Designing a nanobody against a DUF4160 domain protein

A leucine on a helical face of the target is the landmark of this site, with charged side chains nearby and a proline-bearing loop alongside. The target is a DUF4160 domain-containing protein from Chloroflexota, and the binder is a nanobody. All structures and binding changes here come from computation, and none has been checked by experiment.

Target sequence: MSPTVLNRREHGFDVRIYTKDHAPAHVHVFNGDNEAKVSLDPIAVIDNWGFSNRDIKNILELILKYQARLLQVWDTYHPIRQEGDEDDSSE

Starting nanobody: QVQLVESGGGLVQAGGSLRLSCAASGFTFPIVIMHWYRQAPGKEREWVAAILVSSGSTHYADSVKGRFTISRDNAKNTVYLQMNSLKPEDTAVYYCNVVSQDSSGKYYSYWGQGTQVTVSA

Predicted complex (target, then binder):
Amino acid sequence: MSPTVLNRREHGFDVRIYTKDHAPAHVHVFNGDNEAKVSLDPIAVIDNWGFSNRDIKNILELILKYQARLLQVWDTYHPIRQEGDEDDSSE
Amino acid sequence: QVQLVESGGGLVQAGGSLRLSCAASGFTFPIVIMHWYRQAPGKEREWVAAILVSSGSTHYADSVKGRFTISRDNAKNTVYLQMNSLKPEDTAVYYCNVVSQDSSGKYYSYWGQGTQVTVSA
Repeated sequence: MSPTVLNRREHGFDVRIYTKDHAPAHVHVFNGDNEAKVSLDPIAVIDNWGFSNRDIKNILELILKYQARLLQVWDTYHPIRQEGDEDDSSE
Repeated sequence: QVQLVESGGGLVQAGGSLRLSCAASGFTFPIVIMHWYRQAPGKEREWVAAILVSSGSTHYADSVKGRFTISRDNAKNTVYLQMNSLKPEDTAVYYCNVVSQDSSGKYYSYWGQGTQVTVSA
């Protein structure tokens, strides 16, 4: 499952978070046939498939603008409560 | 070869101000973005602020917006964090992170060693 968190019509890019992806936190960004992977900690491009340098600049501005929302959605799909809190065992 | 040197941390009373610096050197490829992150004991690392080199645009976490200002000196490859109206919850190790892009288009990020900020009541 790969819900779209920011849609292309509104923001110029589809930004998706995959429920099966592993840490570190990252998003997938699409427009047309182009794709990029962008980490959220730090906010940095991991991979780029077809986006120009100008597109990458615009993608980074978008990710920075919505960083808190994107991390919140990531945490919803990838809870790390058993590692991020007190010394409790996971269920 | 790449070095990020943070400075300006210390102990300050609530309501006070500090200015952090991160001097970046040894980069042979363009810097794309410069960040400040922070980590308090027992918590996950938290993004604080960023500046995009090409546009100069600045971005802030909601928790610091209006109190902190990120800025950059292009001539020195140095990023600053002006922290005003400090609160005890701003207590953390503050880290500089810098992202560069090499000639093949591949990206690399680099972390500084961190500088301690302690805000007492």

Numbering runs sequentially along each chain and follows no antibody scheme. Every mutation is in the binder, and each step is made on, and compared with, the best design so far.

Step 1. Phenylalanine in place of Leu52 is expected to reduce affinity sharply. This CDR2 leucine rests against the target's helical Leu60, Glu61 and Leu64. Phenylalanine is also hydrophobic, but it is larger and more rigid, and the variant cannot be placed reliably on the target. The ring may be hard to accommodate among these particular binder neighbors, so leucine stays.

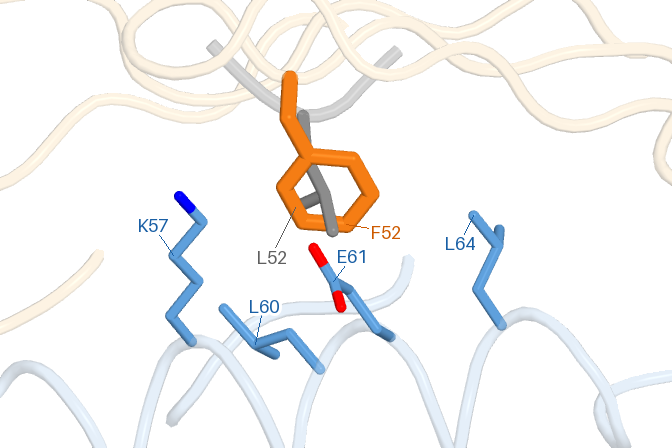
Phenylalanine in place of Leu52 near target Lys57, Leu60, Glu61 and Leu64, with the old side chain gray, the new one orange and target residues blue. In every panel, a dashed line is a polar contact in that particular model; the discussion ignores those that don't recur across predictions.

Step 2. With serine in place of Lys106, predicted affinity decreases. Neither side chain at this CDR3 position makes a lasting contact with the target, so the contacts offer no explanation. Losing a positive charge could act indirectly, and lysine is retained.

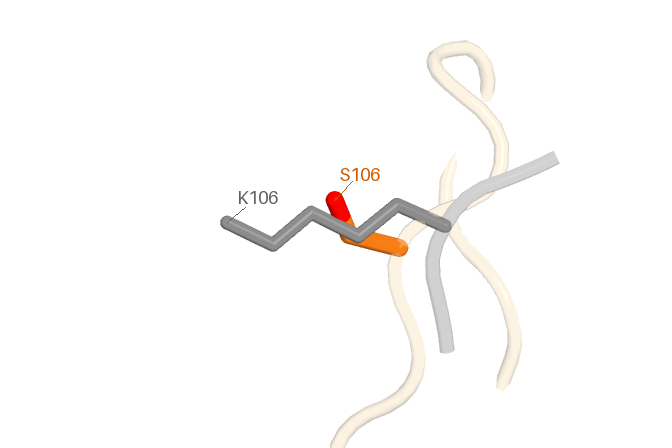
Serine in place of Lys106, with no target residue near enough to draw.

Step 3. Phenylalanine in place of Leu52, together with threonine in place of Ser109, is predicted to destabilize the complex greatly. Binder Ser109, in CDR3, only grazes the target's Pro42, and threonine adds a methyl group there. No dependable binding arrangement emerges. Step 1 shows that the ring alone can do this, so threonine offers no rescue and its own effect is unknown.

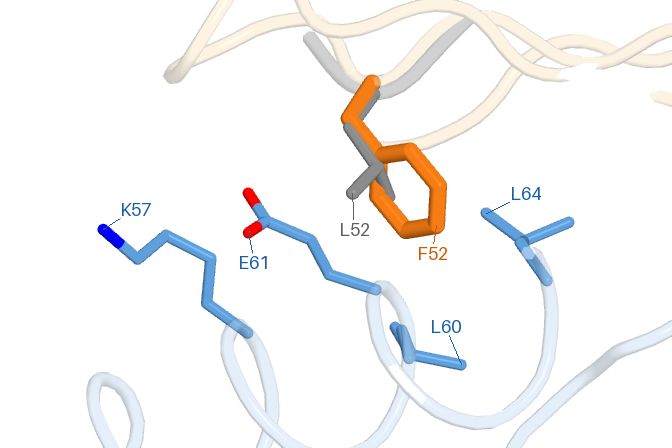
Phenylalanine in place of Leu52, overlaid on the earlier design's pose, with target Lys57, Leu60, Glu61 and Leu64.

Step 4. For isoleucine in place of Gln101, the predicted effect is strongly negative. The CDR3 glutamine forms a hydrogen bond with the target's Asn53, which an isoleucine side chain cannot do. The binder's position becomes uncertain, plausibly because this design relies on that polar link. Glutamine remains.

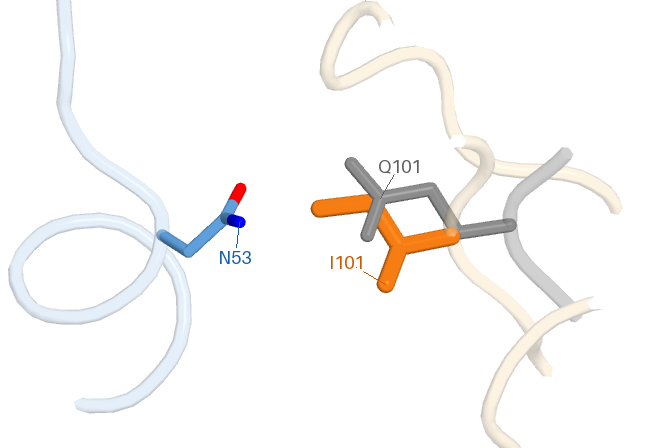
Isoleucine in place of Gln101, with target Asn53.

Step 5. Proline in place of Ser54 and aspartate in place of Tyr107 are together expected to reduce affinity severely. Binder Ser54, in CDR2, brushes the target's Lys57, while binder Tyr107, in CDR3, lies against the target's strand residue Val45. Proline restricts the backbone, and aspartate puts a charge where a ring covers a hydrophobic side chain. Either could explain why the model finds no convincing complex, and both are discarded.

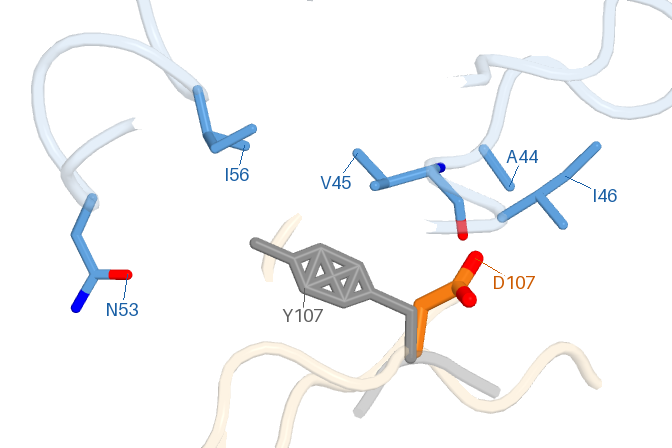
Aspartate in place of Tyr107, overlaid on the earlier design's pose, with target Ala44, Val45, Ile46, Asn53 and Ile56.

Step 6. Predicted affinity falls steeply with glutamate in place of Gln101 and alanine in place of Ser109. Glutamate keeps glutamine's shape but gains a charge and can no longer donate a hydrogen bond to the target's Asn53. Alanine removes a hydroxyl near the target's Pro42. The binding mode is left unresolved. Disturbing the asparagine contact would fit step 4, although alanine may contribute, and neither mutation is kept.

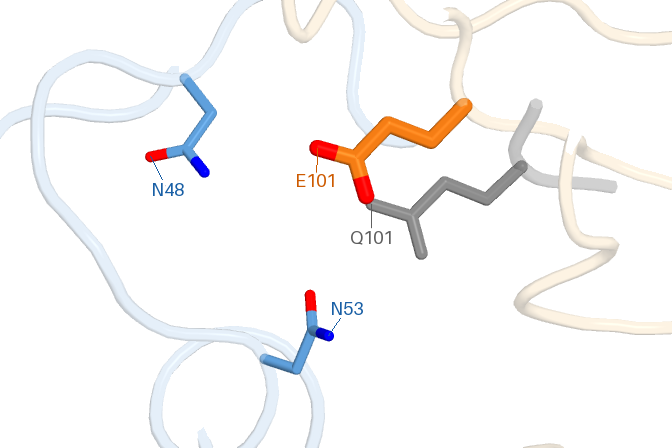
Glutamate in place of Gln101, with target Asn48 and Asn53.

Step 7. Arginine in place of Tyr107 is predicted to destabilize the complex markedly. A flexible, charged side chain replaces the ring on the target's Val45, and no trustworthy placement results. This single mutation suggests that the hydrophobic patch prefers an aromatic cover, which would also fit step 5. Tyrosine stays.

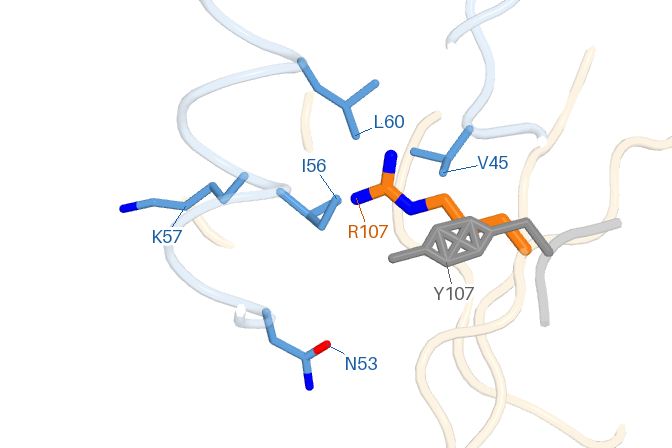
Arginine in place of Tyr107, overlaid on the earlier design's pose, with target Val45, Asn53, Ile56, Lys57 and Leu60.

Step 8. Threonine in place of Ser57 has a large negative predicted effect. This CDR2 serine makes only glancing contact with the target's Glu61, and threonine preserves its hydroxyl, yet the variant has no well-defined position on the target. So light a contact does not explain the loss. The loop may tolerate only a small side chain here, and serine is retained.

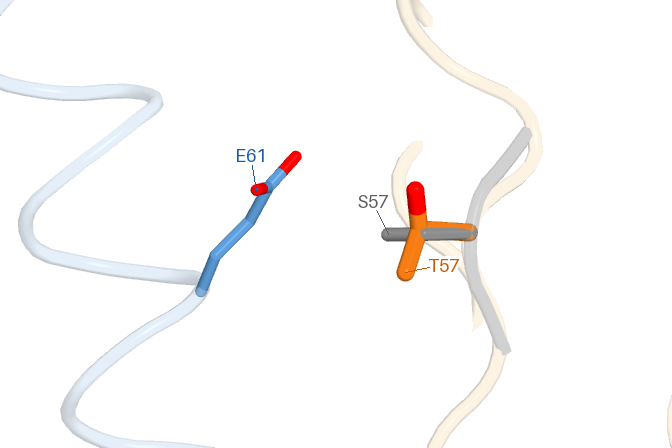
Threonine in place of Ser57, overlaid on the earlier design's pose, with target Glu61.

Step 9. With glutamine in place of Leu52, affinity is expected to drop substantially. The mutation brings a polar amide to a position that faces the target's Leu60 and Leu64, and the modelled complex becomes unreliable. Burying an amide against leucines is probably costly, so the starting design is still the best design so far.

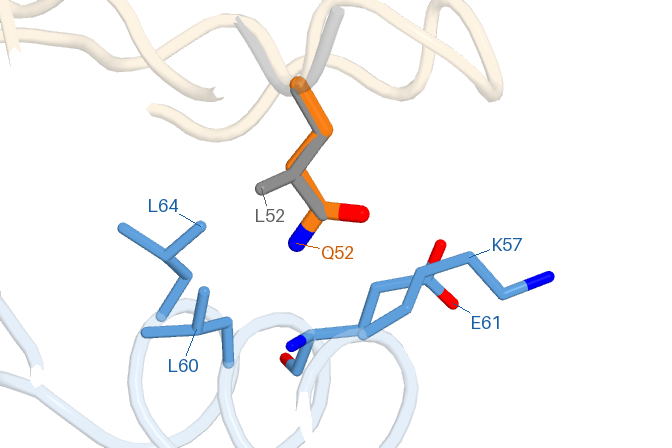
Glutamine in place of Leu52, overlaid on the earlier design's pose, with target Lys57, Leu60, Glu61 and Leu64.

Step 10. Leucine in place of Val32 is expected to enhance affinity. The CDR1 valine scarcely reaches the target's Leu60, whereas the longer leucine settles against it. Binder Leu52 meanwhile gives up target Leu60 and meets target Lys57. The extra reach probably improves hydrophobic packing along the helix, and Leu32 is carried forward.

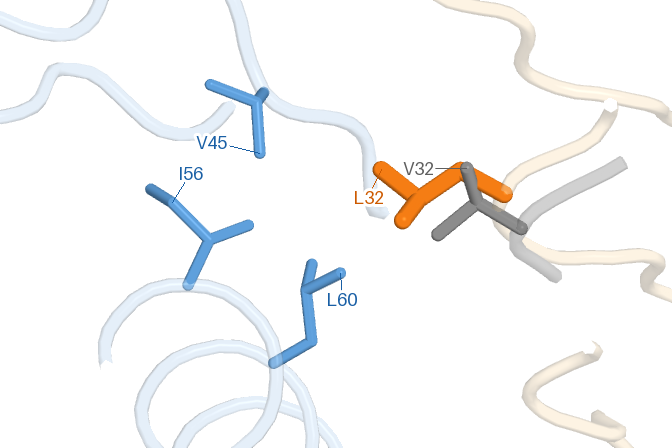
Leucine in place of Val32, with target Val45, Ile56 and Leu60.

Step 11. Alanine in place of Met34, combined with phenylalanine in place of Leu52, lowers predicted affinity greatly. Binder Leu52 touches the target's Lys57 and Glu61, and the ring extends this to Leu60 and Leu64. Binder position 34, in CDR1, has no persistent target contact before or after. Methionine here usually points into the nanobody core, so alanine may leave a cavity, but the two effects cannot be separated. Both mutations are dropped.

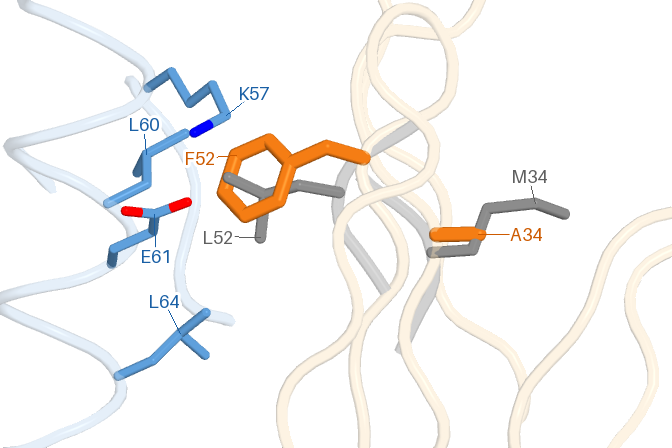
Phenylalanine in place of Leu52 and alanine in place of Met34, with target Lys57, Leu60, Glu61 and Leu64.

Step 12. Phenylalanine in place of Ile33, aspartate in place of Asn97 and serine in place of Tyr107 are predicted to destabilize the complex severely. The original residues contact the target's Leu64, Pro42 and Val45, respectively. The mutations add bulk in CDR1, then introduce a charge and remove a ring in CDR3, leaving no credible docking. Losing tyrosine fits step 7, but any of the three could be responsible, and none is adopted.

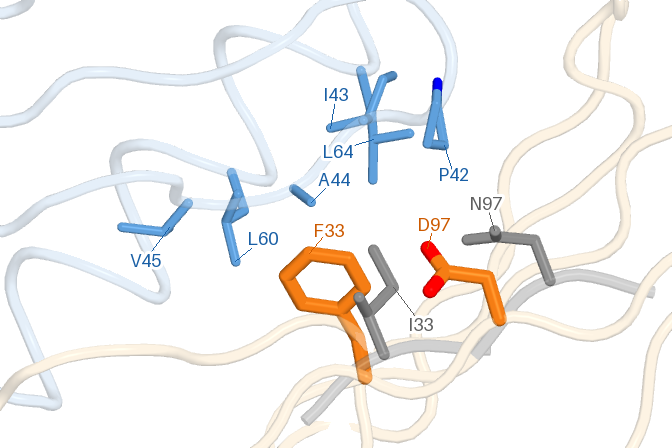
Phenylalanine in place of Ile33 and aspartate in place of Asn97, with target Pro42, Ile43, Ala44, Val45, Leu60 and Leu64.

Step 13. Isoleucine in place of Gln101, now alongside Leu32, is expected to reduce affinity strongly. Glutamine only skims the target's Asn53 in this design, and isoleucine finds no lasting partner. Binder Leu52 trades target Lys57 for Leu64, binder His59 loses target Glu61, and binder Tyr37 gains target Asp41. A lost hydrogen bond cannot be the whole explanation here, and the scattered changes suggest a shift in how the binder sits. The mutation is set aside.

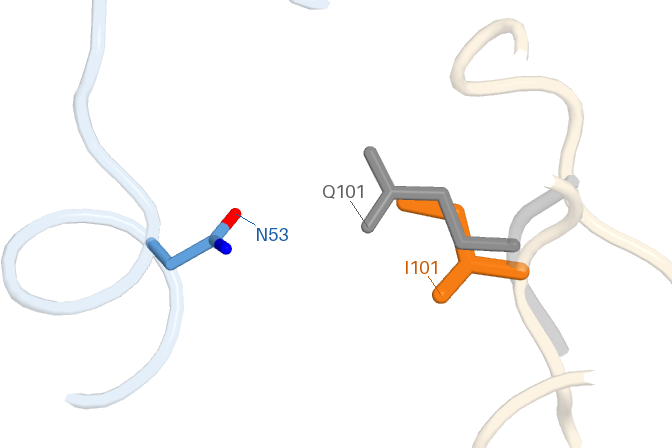
Isoleucine in place of Gln101, with target Asn53.

Step 14. With phenylalanine in place of Leu52, aspartate in place of Ser55 and isoleucine in place of Gln101, predicted affinity increases. The ring spans the target's Lys57, Leu60, Glu61 and Leu64. Binder Ser55 lightly touches target Lys57 and Glu61, whereas Asp55 forms a salt bridge with that lysine. Binder Ile101 stays clear of the target, and binder Ser57 loses a hydrogen bond to target Glu61. Since the phenylalanine and isoleucine previously appear only in poorer variants, the salt bridge may be what makes them workable, but aspartate is never tested alone. All three go forward together.

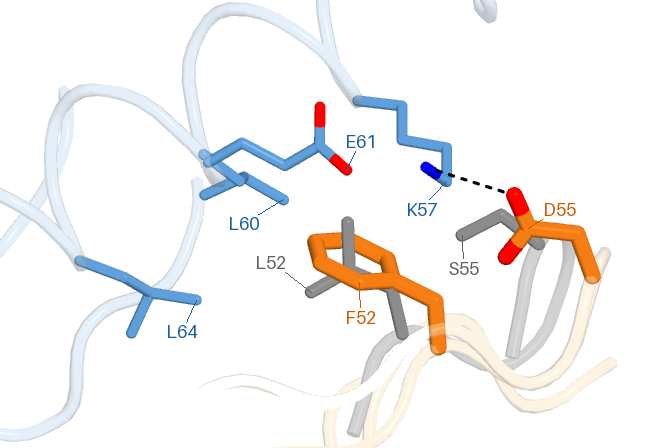
Phenylalanine in place of Leu52 and aspartate in place of Ser55, with target Lys57, Leu60, Glu61 and Leu64.

Step 15. The predicted effect of glutamate in place of Asp55, threonine in place of His59 and isoleucine in place of Ser109 is heavily negative. Glutamate lengthens the side chain paired with the target's Lys57. Threonine removes a CDR2 ring lying against target Glu61 and Leu64, and isoleucine adds bulk at the fringe of target Pro42 and Ala44. The variant cannot be positioned with confidence, no single cause can be identified, and all three are rejected.

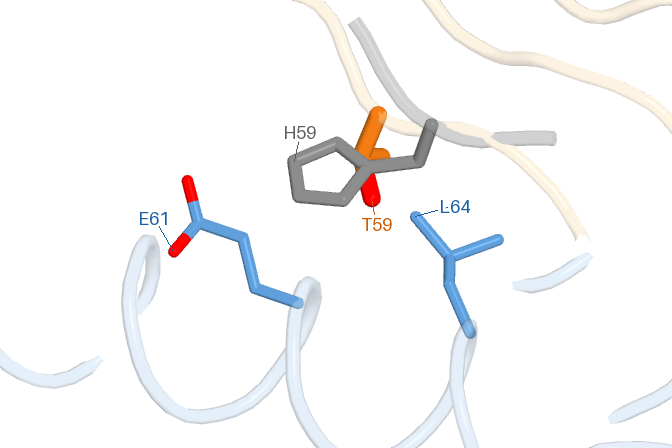
Threonine in place of His59, with target Glu61 and Leu64.

Step 16. Alanine in place of Val99 and proline in place of Tyr108 are together predicted to stabilize the complex. Shortening binder position 99 removes its contact with the target's Ala44, and binder position 108 has no regular target contact in either form. Binder Tyr107 gains a hydrogen bond to target Asn48, and binder Trp47 meets target Ile43. In exchange, binder His35 loses its hydrogen bond to the target's Ile43 backbone, and binder Asn97 loses its packing against target Pro42. The pair may reshape CDR3 to seat the tyrosine better, and both are kept.

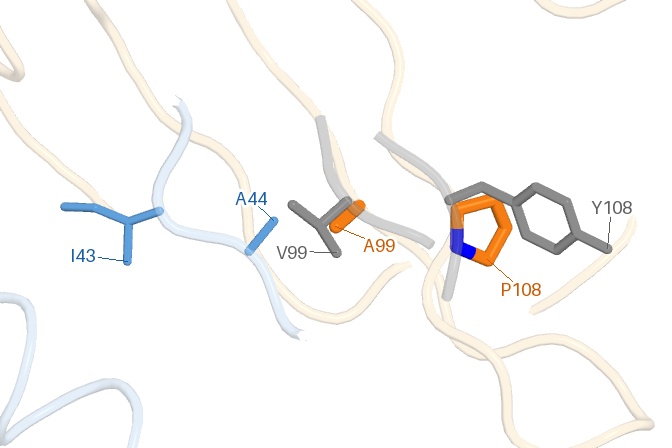
Alanine in place of Val99 and proline in place of Tyr108, with target Ile43 and Ala44.

Step 17. Glutamate in place of Ser57 and glutamine in place of Asn97 are expected to reduce affinity greatly. Unlike the lightly touching serine, glutamate forms a salt bridge with the target's Lys57, but it also approaches the target's negative Glu61. Binder position 97 just grazes target Pro42 either way, and binder Leu32 regains a contact with target Leu60 that had faded. Repulsion, or the size sensitivity suggested by step 8, may outweigh these gains, though glutamine could contribute. Neither mutation is kept.

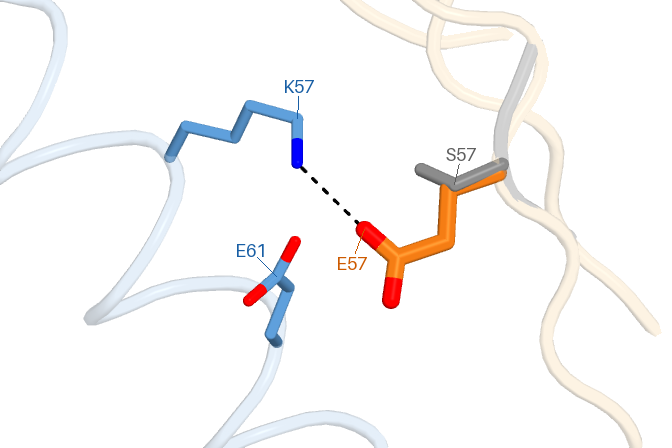
Glutamate in place of Ser57, with target Lys57 and Glu61.

The best design overall comes from step 16 and carries Leu32, Phe52, Asp55, Ala99, Ile101 and Pro108. Its predicted affinity is far higher than at the start, and its interface is modelled with confidence.

Final nanobody: QVQLVESGGGLVQAGGSLRLSCAASGFTFPILIMHWYRQAPGKEREWVAAIFVSDGSTHYADSVKGRFTISRDNAKNTVYLQMNSLKPEDTAVYYCNVASIDSSGKYPSYWGQGTQVTVSA

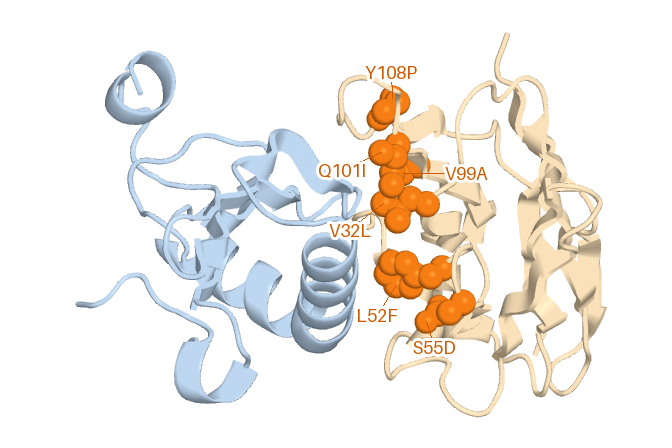
The whole final complex, with the target pale blue, the binder pale orange and side chains that differ from the start as orange spheres.

The predictions favor hydrophobic cover for the target's Leu60 and Leu64 and an acidic partner for its Lys57. Binder Phe52 and Asp55 supply these, with Trp47 and His59 also covering target Leu64, although the phenylalanine is favored only in the combination from step 14. Leucine is preferred to valine at binder position 32. Binder position 107 favors tyrosine, whose ring meets target Val45 and Ile56 and which hydrogen-bonds to target Asn48. At the target's loop, the framework aromatics Tyr37 and Trp111 rest against Pro42, binder Tyr37 bonds to the Ile43 backbone, and binder Arg45 pairs with Asp41, though these framework residues are never varied.

The predictions argue against a polar amide at binder position 52, a charge in place of Tyr107, enlarging Ser57, and removing Lys106 or Gln101 in isolation. Acidic side chains are best aimed at the target's Lys57 while staying clear of its Glu61. A similar like-charge approach remains between binder Glu44 and target Asp75, and its cost is untested.